Designing a nanobody against the C2 domain of Toxoplasma gondii Ferlin 2

The target is a C2 domain from Ferlin 2 of the parasite Toxoplasma gondii, and the binder is a nanobody of 121 residues. Every structure and every effect on binding described here comes from computation, not from experiment.

Target sequence: RKAVIDTNQVVEREAGSRLYHVYVTAYRVEDLPRSSKGARDPFVTCEFAGCKLKSTQARGCCSHTFNECFRFPVVTPLPEDAILIKIWDWNFMKADELIAVGRISFSELRTRQMVPRWF

Starting nanobody: QVQLQESGGGLVQPGGSLRLSCAASGRLTDNTDYSWFRQAPGKEREFVATAYSDGGSTFYADSVQGRFTVSRDNAKNTVYLQMNSLKPEDTAVYYCAIKELDRDFTSNFYWGQGTQVTVSS

Predicted structure:
């Protein structure tokens, strides 16, 4: 019973400054657990440095390819190091259900890794 | 606080058409989905159609697919339901509903008071 989101992260520093551009690409979610309503209507959010961004929404699936990029211009030192990736299930006139949360460290992104995240 | 006002209901003969409107007052984020629901006498409220916040996607119940069209005007915070080829089984009170995702990703829900649609000869 694992939800998997395949992501990529890139960090670019403006030369001679404390300004960074952090790019998080949500490629694909897989193996979403079924709900009581059946198949899921997933979307992804990404939060970093006080900014919250949302993907488009898929409909009626257990796996979906988003291929959507979130961009965060940030200035160091950062108040928090965490980039949060959340997988949600959209519901008609009900609160969206949080399915999974992934956490990525900005300090670790200095190595420019592309790593699957397990929730 | 957001308030919803439906209009456009009425009496129509089978095969006829009606256009419902629902205007939202107050502040809404860009992450707002508009939906139409209906409730016939003695039945539970049922989903009809949704216009999603993504700027063009729509979704319809099977019973209305091909006959009803939902659309939205974001500048006016208004959703419309064009109902064509109406049948007696479409008779119901039609409700406008909004699901808004605020800046904290908390869902807020608003319902209108409903407008009566009656399809009979």
């Amino acid at each position: 019973r694992k939800a998997v989101i395949d992501t990529n992260q890139v960090v670019e520093r403006e030369a001679g400054s404390r300004l960074y551009h952090v790019y998080v690409t949500a490629y694909r979610v897989e193996d979403l657990p079924r709900s009581s309503k059946g198949a899921r209507d997933p979307f992804v959010t990404c939060e970093f440095a006080g900014c919250k961004l949302k993907s488009t929404q898929a409909r009626g699936c257990c796996s979906h390819t988003f291929n959507e990029c979130f961009r965060f211009p940030v200035v160091t030192p950062l108040p928090e190091d965490a980039i949060l990736i959340k997988i949600w299930d959209w519901n008609f006139m009900k609160a969206d259900e949080l399915i999974a949360v992934g956490r990525i460290s900005f300090s670790e992104l200095r190595t420019r890794q592309m790593v699957p995240r397990w929730f | 606080q957001v308030q919803l006002q439906e209009s456009g209901g009425g009496l129509v003969q089978p095969g006829g058409s009606l256009r419902l409107s629902c205007a939202a007052s107050g502040r809404l984020t860009d992450n707002t989905d508009y939906s139409w629901f209906r409730q016939a006498p003695g039945k539970e409220r049922e989903f009809v159609a949704t216009a999603y916040s993504d700027g063009g996607s729509t979704f319809y119940a099977d019973s209305v697919q091909g006959r009803f069209t939902v659309s939205r005007d974001n500048a006016k915070n208004t959703v419309y339901l064009q109902m064509n080829s109406l049948k007696p089984e479409d008779t119901a009170v039609y409700y406008c509903a909004i699901k808004e995702l605020d800046r904290d990703f908390t869902s807020n829900f608003y319902w209108g008071q409903g407008t009566q649609v009656t399809v009979s000869s």

Numbering runs sequentially along each chain, without an antibody scheme. The site combines a stretch of β-sheet, including target T45, K52, K54 and W88, with neighbouring loops. One loop carries target R59; another runs from W90 to D96 and exposes F92 and M93. The starting nanobody meets the sheet with CDR3, R59 with CDR2, and the W90–D96 loop with its CDRs and framework together.

Trial 1. R103->H/F105->Y changes two CDR3 residues: R103 only grazes target K52, while F105 rests against target T45, K52 and L53. The modelled interaction gets weaker, and the starting design remains the running best. The variant cannot be placed reliably, so its contacts are unknown. An added hydroxyl may be awkward where the phenyl ring lies against the sheet, but the histidine could also be responsible.

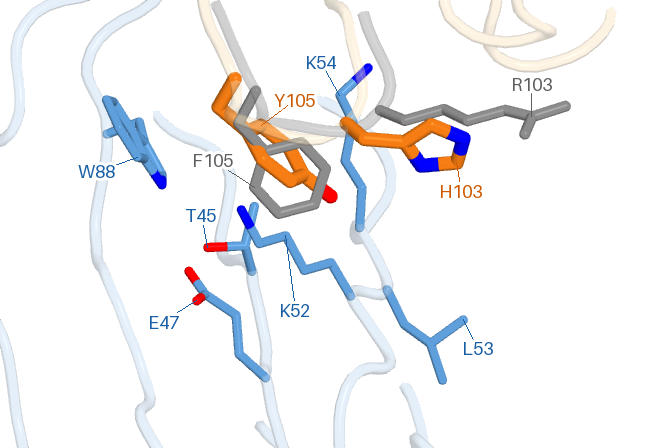
F105->Y and R103->H near target T45, K52, L53 and K54, with old side chains in gray, new ones in orange and target residues in blue. In every panel, a dashed line is a polar contact in that particular model; the description keeps to bonds found in a majority of the models.

Trial 2. In D104->N/F105->W, the CDR3 aspartate that forms a salt bridge with target K52 becomes neutral, and the adjacent ring on the sheet grows. The pair is predicted to be damaging and is dropped. No dependable pose emerges. Losing the charge pair and crowding the sheet with an indole are both plausible costs.

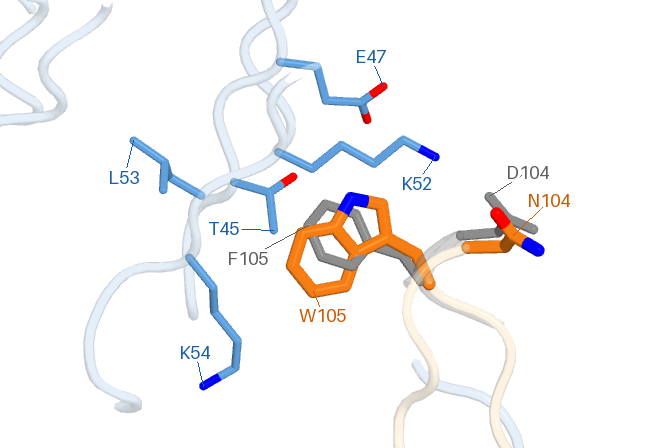
F105->W and D104->N beside target T45, K52, L53 and K54.

Trial 3. T32->V/F59->E alters one position in CDR1 and one in CDR2, neither in steady contact with the target. The modelled interaction gets much stronger, and this becomes the running best. Neither new side chain makes a steady contact either, so the contacts do not explain the gain. Added negative charge might suit a site rich in lysine and arginine, though valine could equally be helping CDR1 settle.

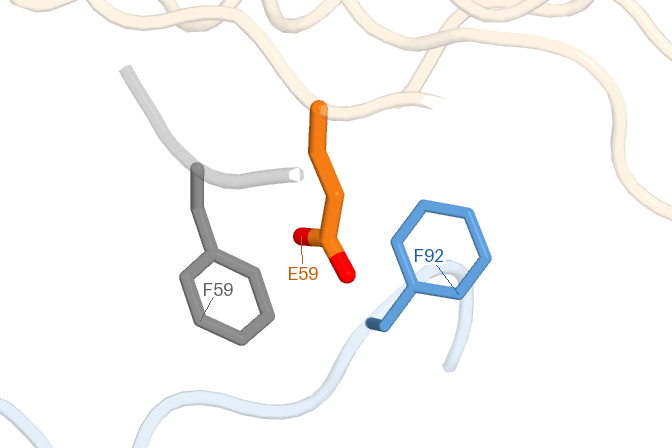
F59->E in the vicinity of target F92.

Trial 4. R103->W/F105->T returns to CDR3, where R103 brushes target K52 and F105 now covers target T45, K52, L53, K54 and W88. The result is predicted to be severely damaging, leaving the running best unchanged. The model offers no trustworthy placement. A small, polar threonine probably cannot cover the surface that the phenyl ring does, although the tryptophan may add its own penalty.

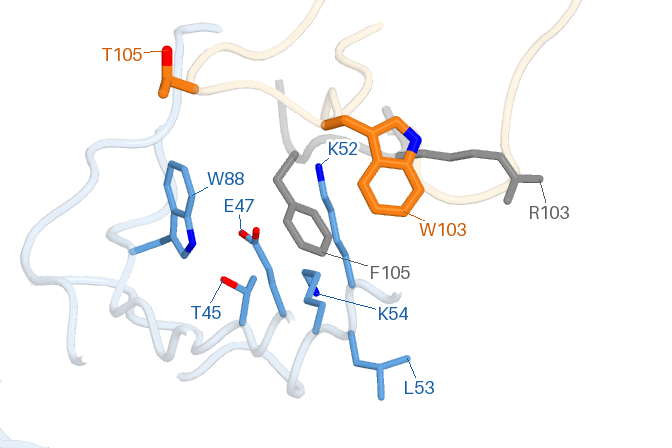
R103->W and F105->T, overlaid on the earlier design's pose, with target T45, K52, K54 and W88.

Trial 5. I98->L/S107->L/F109->W concerns the part of CDR3 facing the target's W90–D96 loop. I98 lightly meets target M93, S107 skims K94, A95 and D96, and F109 lies against M93 and K94. The modelled interaction gets much weaker, and none of the three is kept. With the pose unresolved, I can only suggest that the extra bulk at binder positions 107 and 109 crowds this loop.

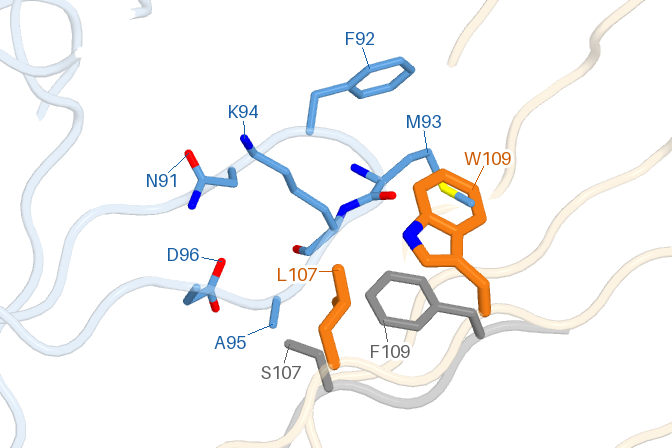
F109->W and S107->L, superposed on the earlier pose, along target N91 through D96.

Trial 6. N31->K/Y52->I/N108->Y touches all three CDRs. N31 has marginal contact with target K54, Y52 sits against target W90, and N108 has no steady partner. Together they are predicted to be advantageous and give the new running best. K31 now lies against target K54, presumably through its aliphatic stem, I52 keeps the W90 contact, and Y108 still has no steady partner. Elsewhere, binder D54 reaches target T56, and binder E59 forms a salt bridge with target R59. The smaller residue at 52 may let CDR2 seat more closely, but no single substitution can be credited.

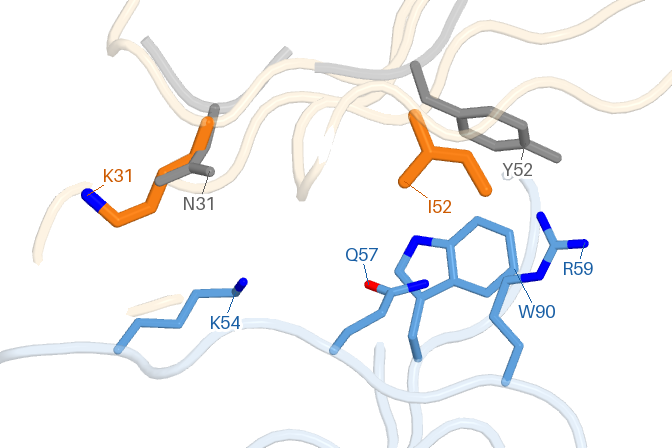
Y52->I and N31->K with target K54, Q57, R59 and W90.

Trial 7. T58->S/F109->I trims a CDR2 threonine at the fringe of target R59 and replaces the CDR3 ring over target M93 and K94. The pair is predicted to be tolerated, with essentially no change, so the running best stands. S58 makes no steady contact, and I109 retains M93 while giving up K94. Hydrophobic cover for the methionine seems to matter more here than aromaticity.

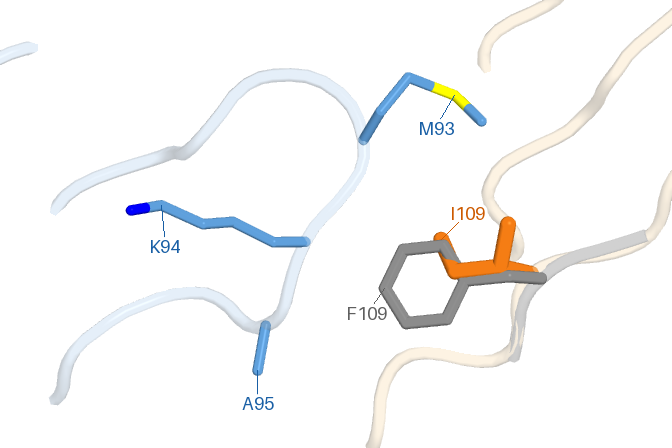
F109->I next to target M93, K94 and A95.

Trial 8. I52->Y/S107->Y restores the original CDR2 residue against target W90 and puts a ring where the CDR3 serine meets target A95. Predicted to be strongly damaging, the variant is set aside. Its pose is uncertain. Tyrosine at 52 was compatible with docking in earlier designs, which casts suspicion on the bulk at 107, though the reversal may also undo part of trial 6.

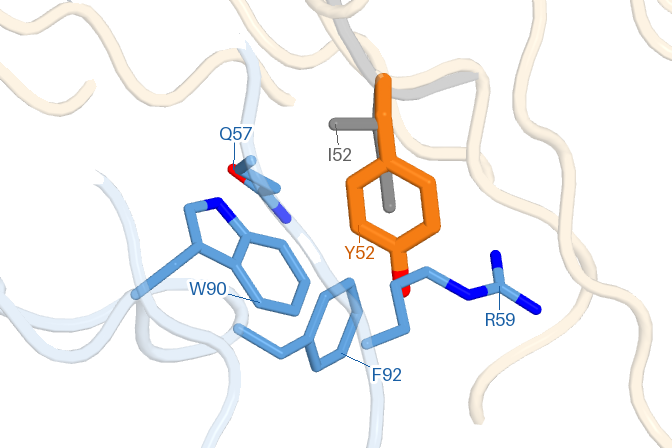
I52->Y, laid onto the earlier design's pose, among target Q57, R59, W90 and F92.

Trial 9. K31->Y/D104->W/F109->Y puts aromatic side chains in place of the CDR1 lysine against target K54, the CDR3 aspartate paired with target K52, and the phenylalanine on target M93 and K94. The modelled interaction becomes far weaker, and the running best is retained. No credible complex is available to inspect. Tryptophan cannot preserve the salt bridge, which is one likely cost among three changes.

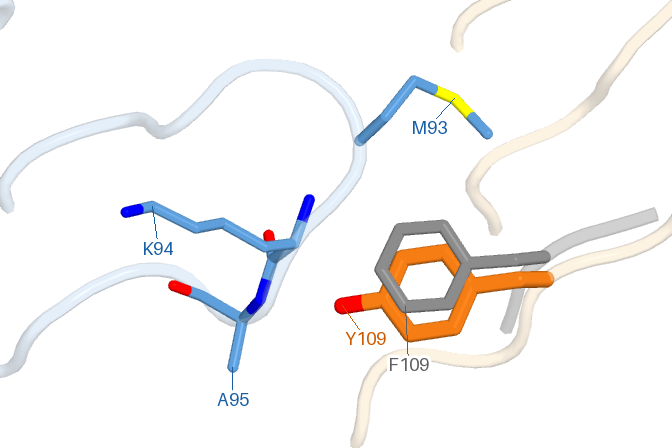
F109->Y alongside target M93, K94 and A95.

Trial 10. D54->N/S107->T makes two conservative changes. Binder D54, in CDR2, nestles against target T56 and Q57 and hydrogen-bonds to the Q57 backbone; S107 contacts target A95. The combination is predicted to be very damaging and is not carried forward. The variant has no well-defined placement. Removing an acid near target K54 may hurt, as may a branched side chain close to A95.

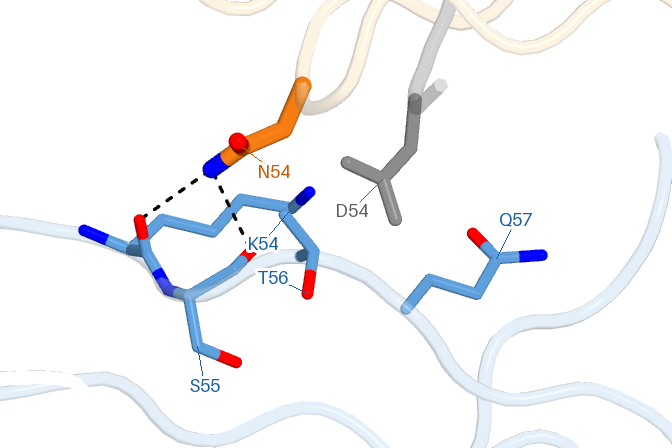
D54->N beside target K54, S55, T56 and Q57.

Trial 11. D54->L/D104->N neutralises both the CDR2 aspartate at target T56 and Q57 and the CDR3 aspartate paired with target K52. The modelled interaction gets weaker, so the running best keeps both acids. L54 leans on target K54 instead, without the Q57 backbone hydrogen bond, and N104 holds K52 by a hydrogen bond alone. The nanobody can thus dock without these charges, but neutral contacts appear to be poorer replacements on this basic surface.

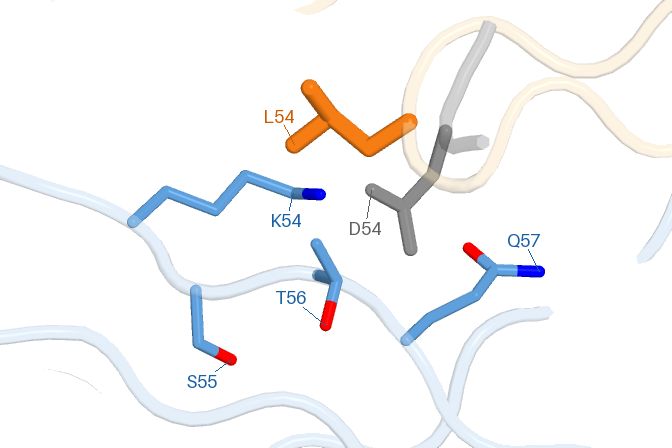
D54->L with target K54 through Q57.

Trial 12. E59->F/S107->P reverts the CDR2 glutamate that pairs with target R59 and places proline at the CDR3 contact with target A95. A much weaker modelled interaction follows, and the variant is discarded. F59 lies against R59 without a salt bridge, and P107 still meets A95. Binder T50 gains target W90, but K31 loses target K54, and S35 and F37 lose target F92. The whole interface seems to shift, which fits a role for the glutamate, although proline may also distort CDR3.

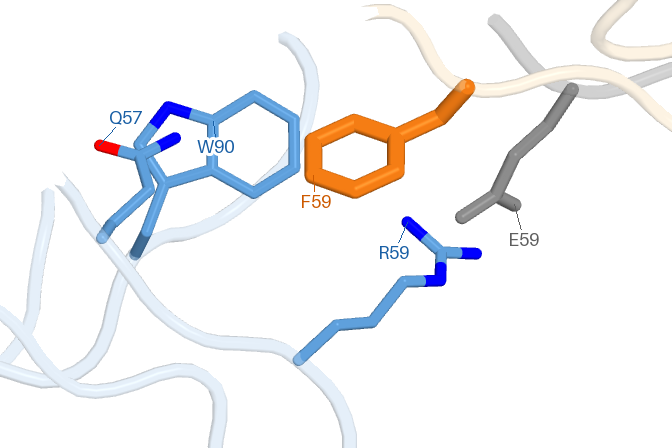
E59->F near target Q57, R59 and W90.

Trial 13. L101->E/F105->L changes the CDR3 leucine against target K54 and the ring spanning target T45, K52, K54 and W88. This is predicted to be highly damaging; the running best stays. The pose is too uncertain to show whether the glutamate finds a lysine. An acid is apparently no automatic gain here, and leucine may lack the flat surface that phenylalanine offers.

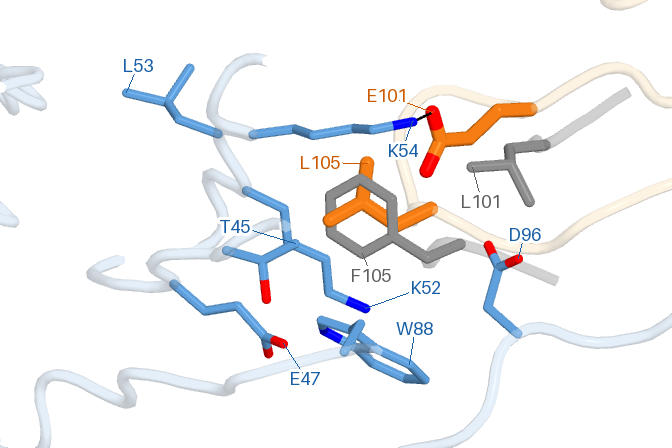
F105->L and L101->E with target T45, K52, K54, W88 and D96.

Trial 14. S35->A/S107->N replaces two serines, one in CDR1 against target F92 and one in CDR3 against target A95. The modelled interaction gets stronger, and the variant takes over as the running best. A35 touches both F92 and M93. N107 keeps A95 and adds hydrogen bonds to the backbone and side chain of target D96, while binder A97 and W111 lose contact with M93. Alanine plausibly suits the hydrophobic loop tip, and the amide offers polar bonding that leucine, tyrosine and proline cannot, with more reach than serine or threonine. Their separate shares are unknown.

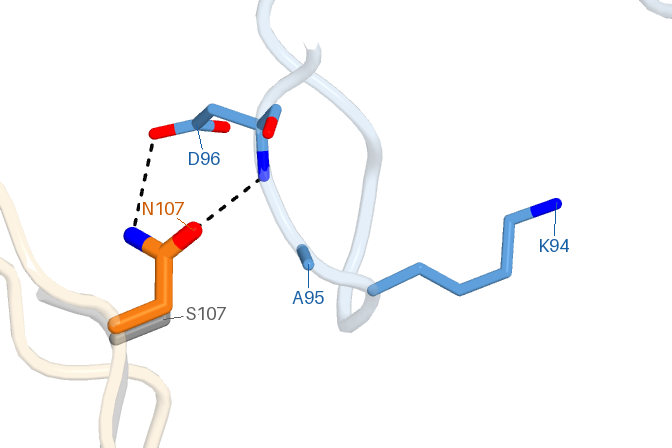
S107->N beside target K94, A95 and D96.

Trial 15. D54->E/I98->T/F109->Y lengthens the CDR2 aspartate, which now forms a salt bridge with target K54 alongside its T56 and Q57 contacts. It also adds hydroxyls in CDR3, where I98 grazes target M93 and F109 covers M93 and K94. The set is predicted to be severely damaging and is rejected. No reliable pose results. Glutamate may overshoot the aspartate's partners, or the added polarity may sit badly near the methionine.

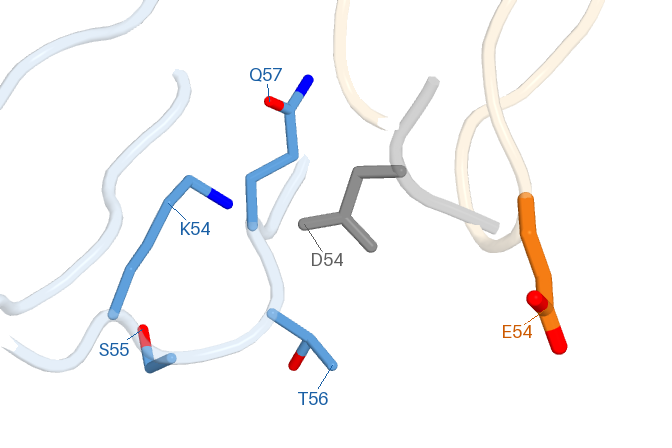
D54->E, overlaid on the earlier pose, with target K54, S55, T56 and Q57.

Trial 16. I98->L/D104->V swaps the CDR3 isoleucine at the edge of target M93 for its isomer and replaces the acidic partner of target K52. The modelled interaction gets far weaker, so the running best is unaltered. The variant's position is undetermined. Valine can offer the lysine neither a charge nor a side-chain hydrogen bond, though L98, also present in trial 5, may contribute.

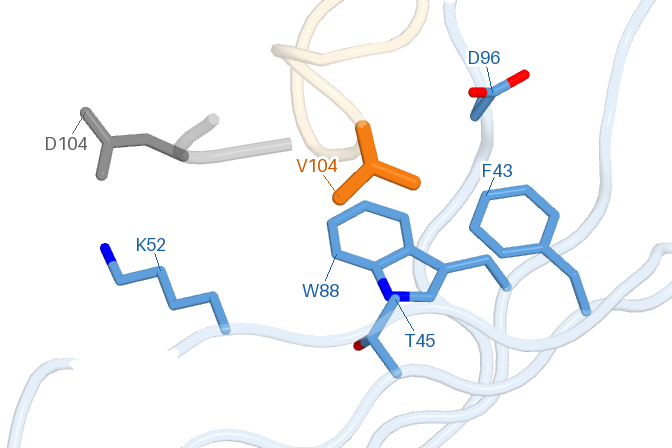
D104->V, superposed on the earlier pose, near target F43, T45, K52, W88 and D96.

Trial 17. K31->D/I52->Y/N107->P changes the CDR1 contact with target K54, the CDR2 contact with target W90, and the CDR3 amide bonded to target D96. These substitutions are predicted to be strongly damaging and are not adopted. The model again fails to settle on a pose. Proline cannot donate hydrogen bonds to D96, a likely loss, and the other two changes remove residues introduced in trial 6.

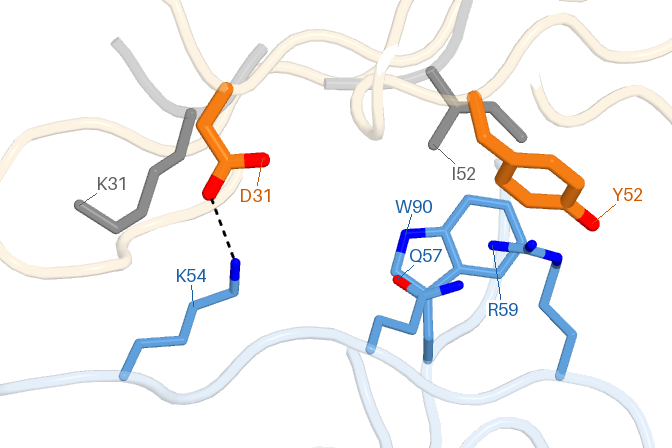
I52->Y and K31->D with target K54, Q57, R59 and W90.

The best design overall is that of trial 14, carrying N31->K/T32->V/S35->A/Y52->I/F59->E/S107->N/N108->Y. Its modelled interaction is much stronger than that of the starting nanobody, and the interface is predicted with moderate confidence.

Final nanobody: QVQLQESGGGLVQPGGSLRLSCAASGRLTDKVDYAWFRQAPGKEREFVATAISDGGSTEYADSVQGRFTVSRDNAKNTVYLQMNSLKPEDTAVYYCAIKELDRDFTNYFYWGQGTQVTVSS

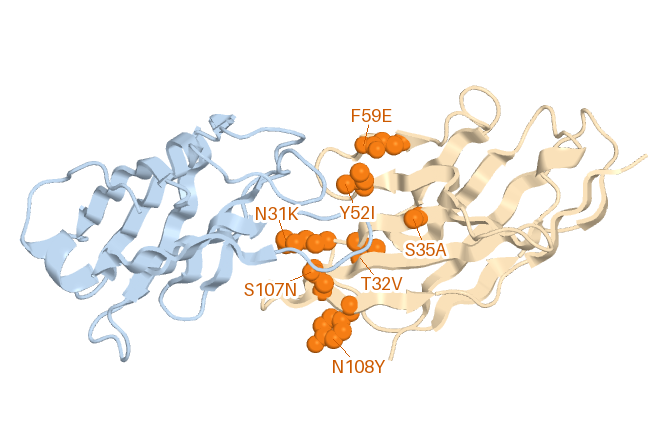
The whole final complex, with the target in pale blue, the binder in pale orange and side chains that differ from the start as orange spheres.

What does this target want from a binder? The predictions favor well-placed acids facing its basic residues: binder D104 for target K52, D54 for target K54 and the Q57 backbone, and E59 for target R59. On the sheet they favor phenylalanine at binder 105, across target T45, E47, K52, L53, K54 and W88, with binder L101 and K31 against target K54.

Around the target's hydrophobic loop, they favor a largely nonpolar cradle: binder A35, F37, F47 and T50 for F92, with A35, F37 and F109 for M93, where isoleucine at 109 also appears acceptable. Binder I52 and the hydrogen-bonding D33 hold target W90. The loop's polar groups are met by binder K99, which bonds to the N91 and K94 backbone and pairs with D96, and by the amide of N107. D33, F37, F47, T50 and K99 were never varied, so their roles rest on modelled contacts alone.

The predictions argue against neutralising the three acids, replacing F105, putting bulky residues or proline at binder 107, and enlarging binder 109. Since every trial combines substitutions, these preferences are inferred from patterns across variants rather than established one residue at a time.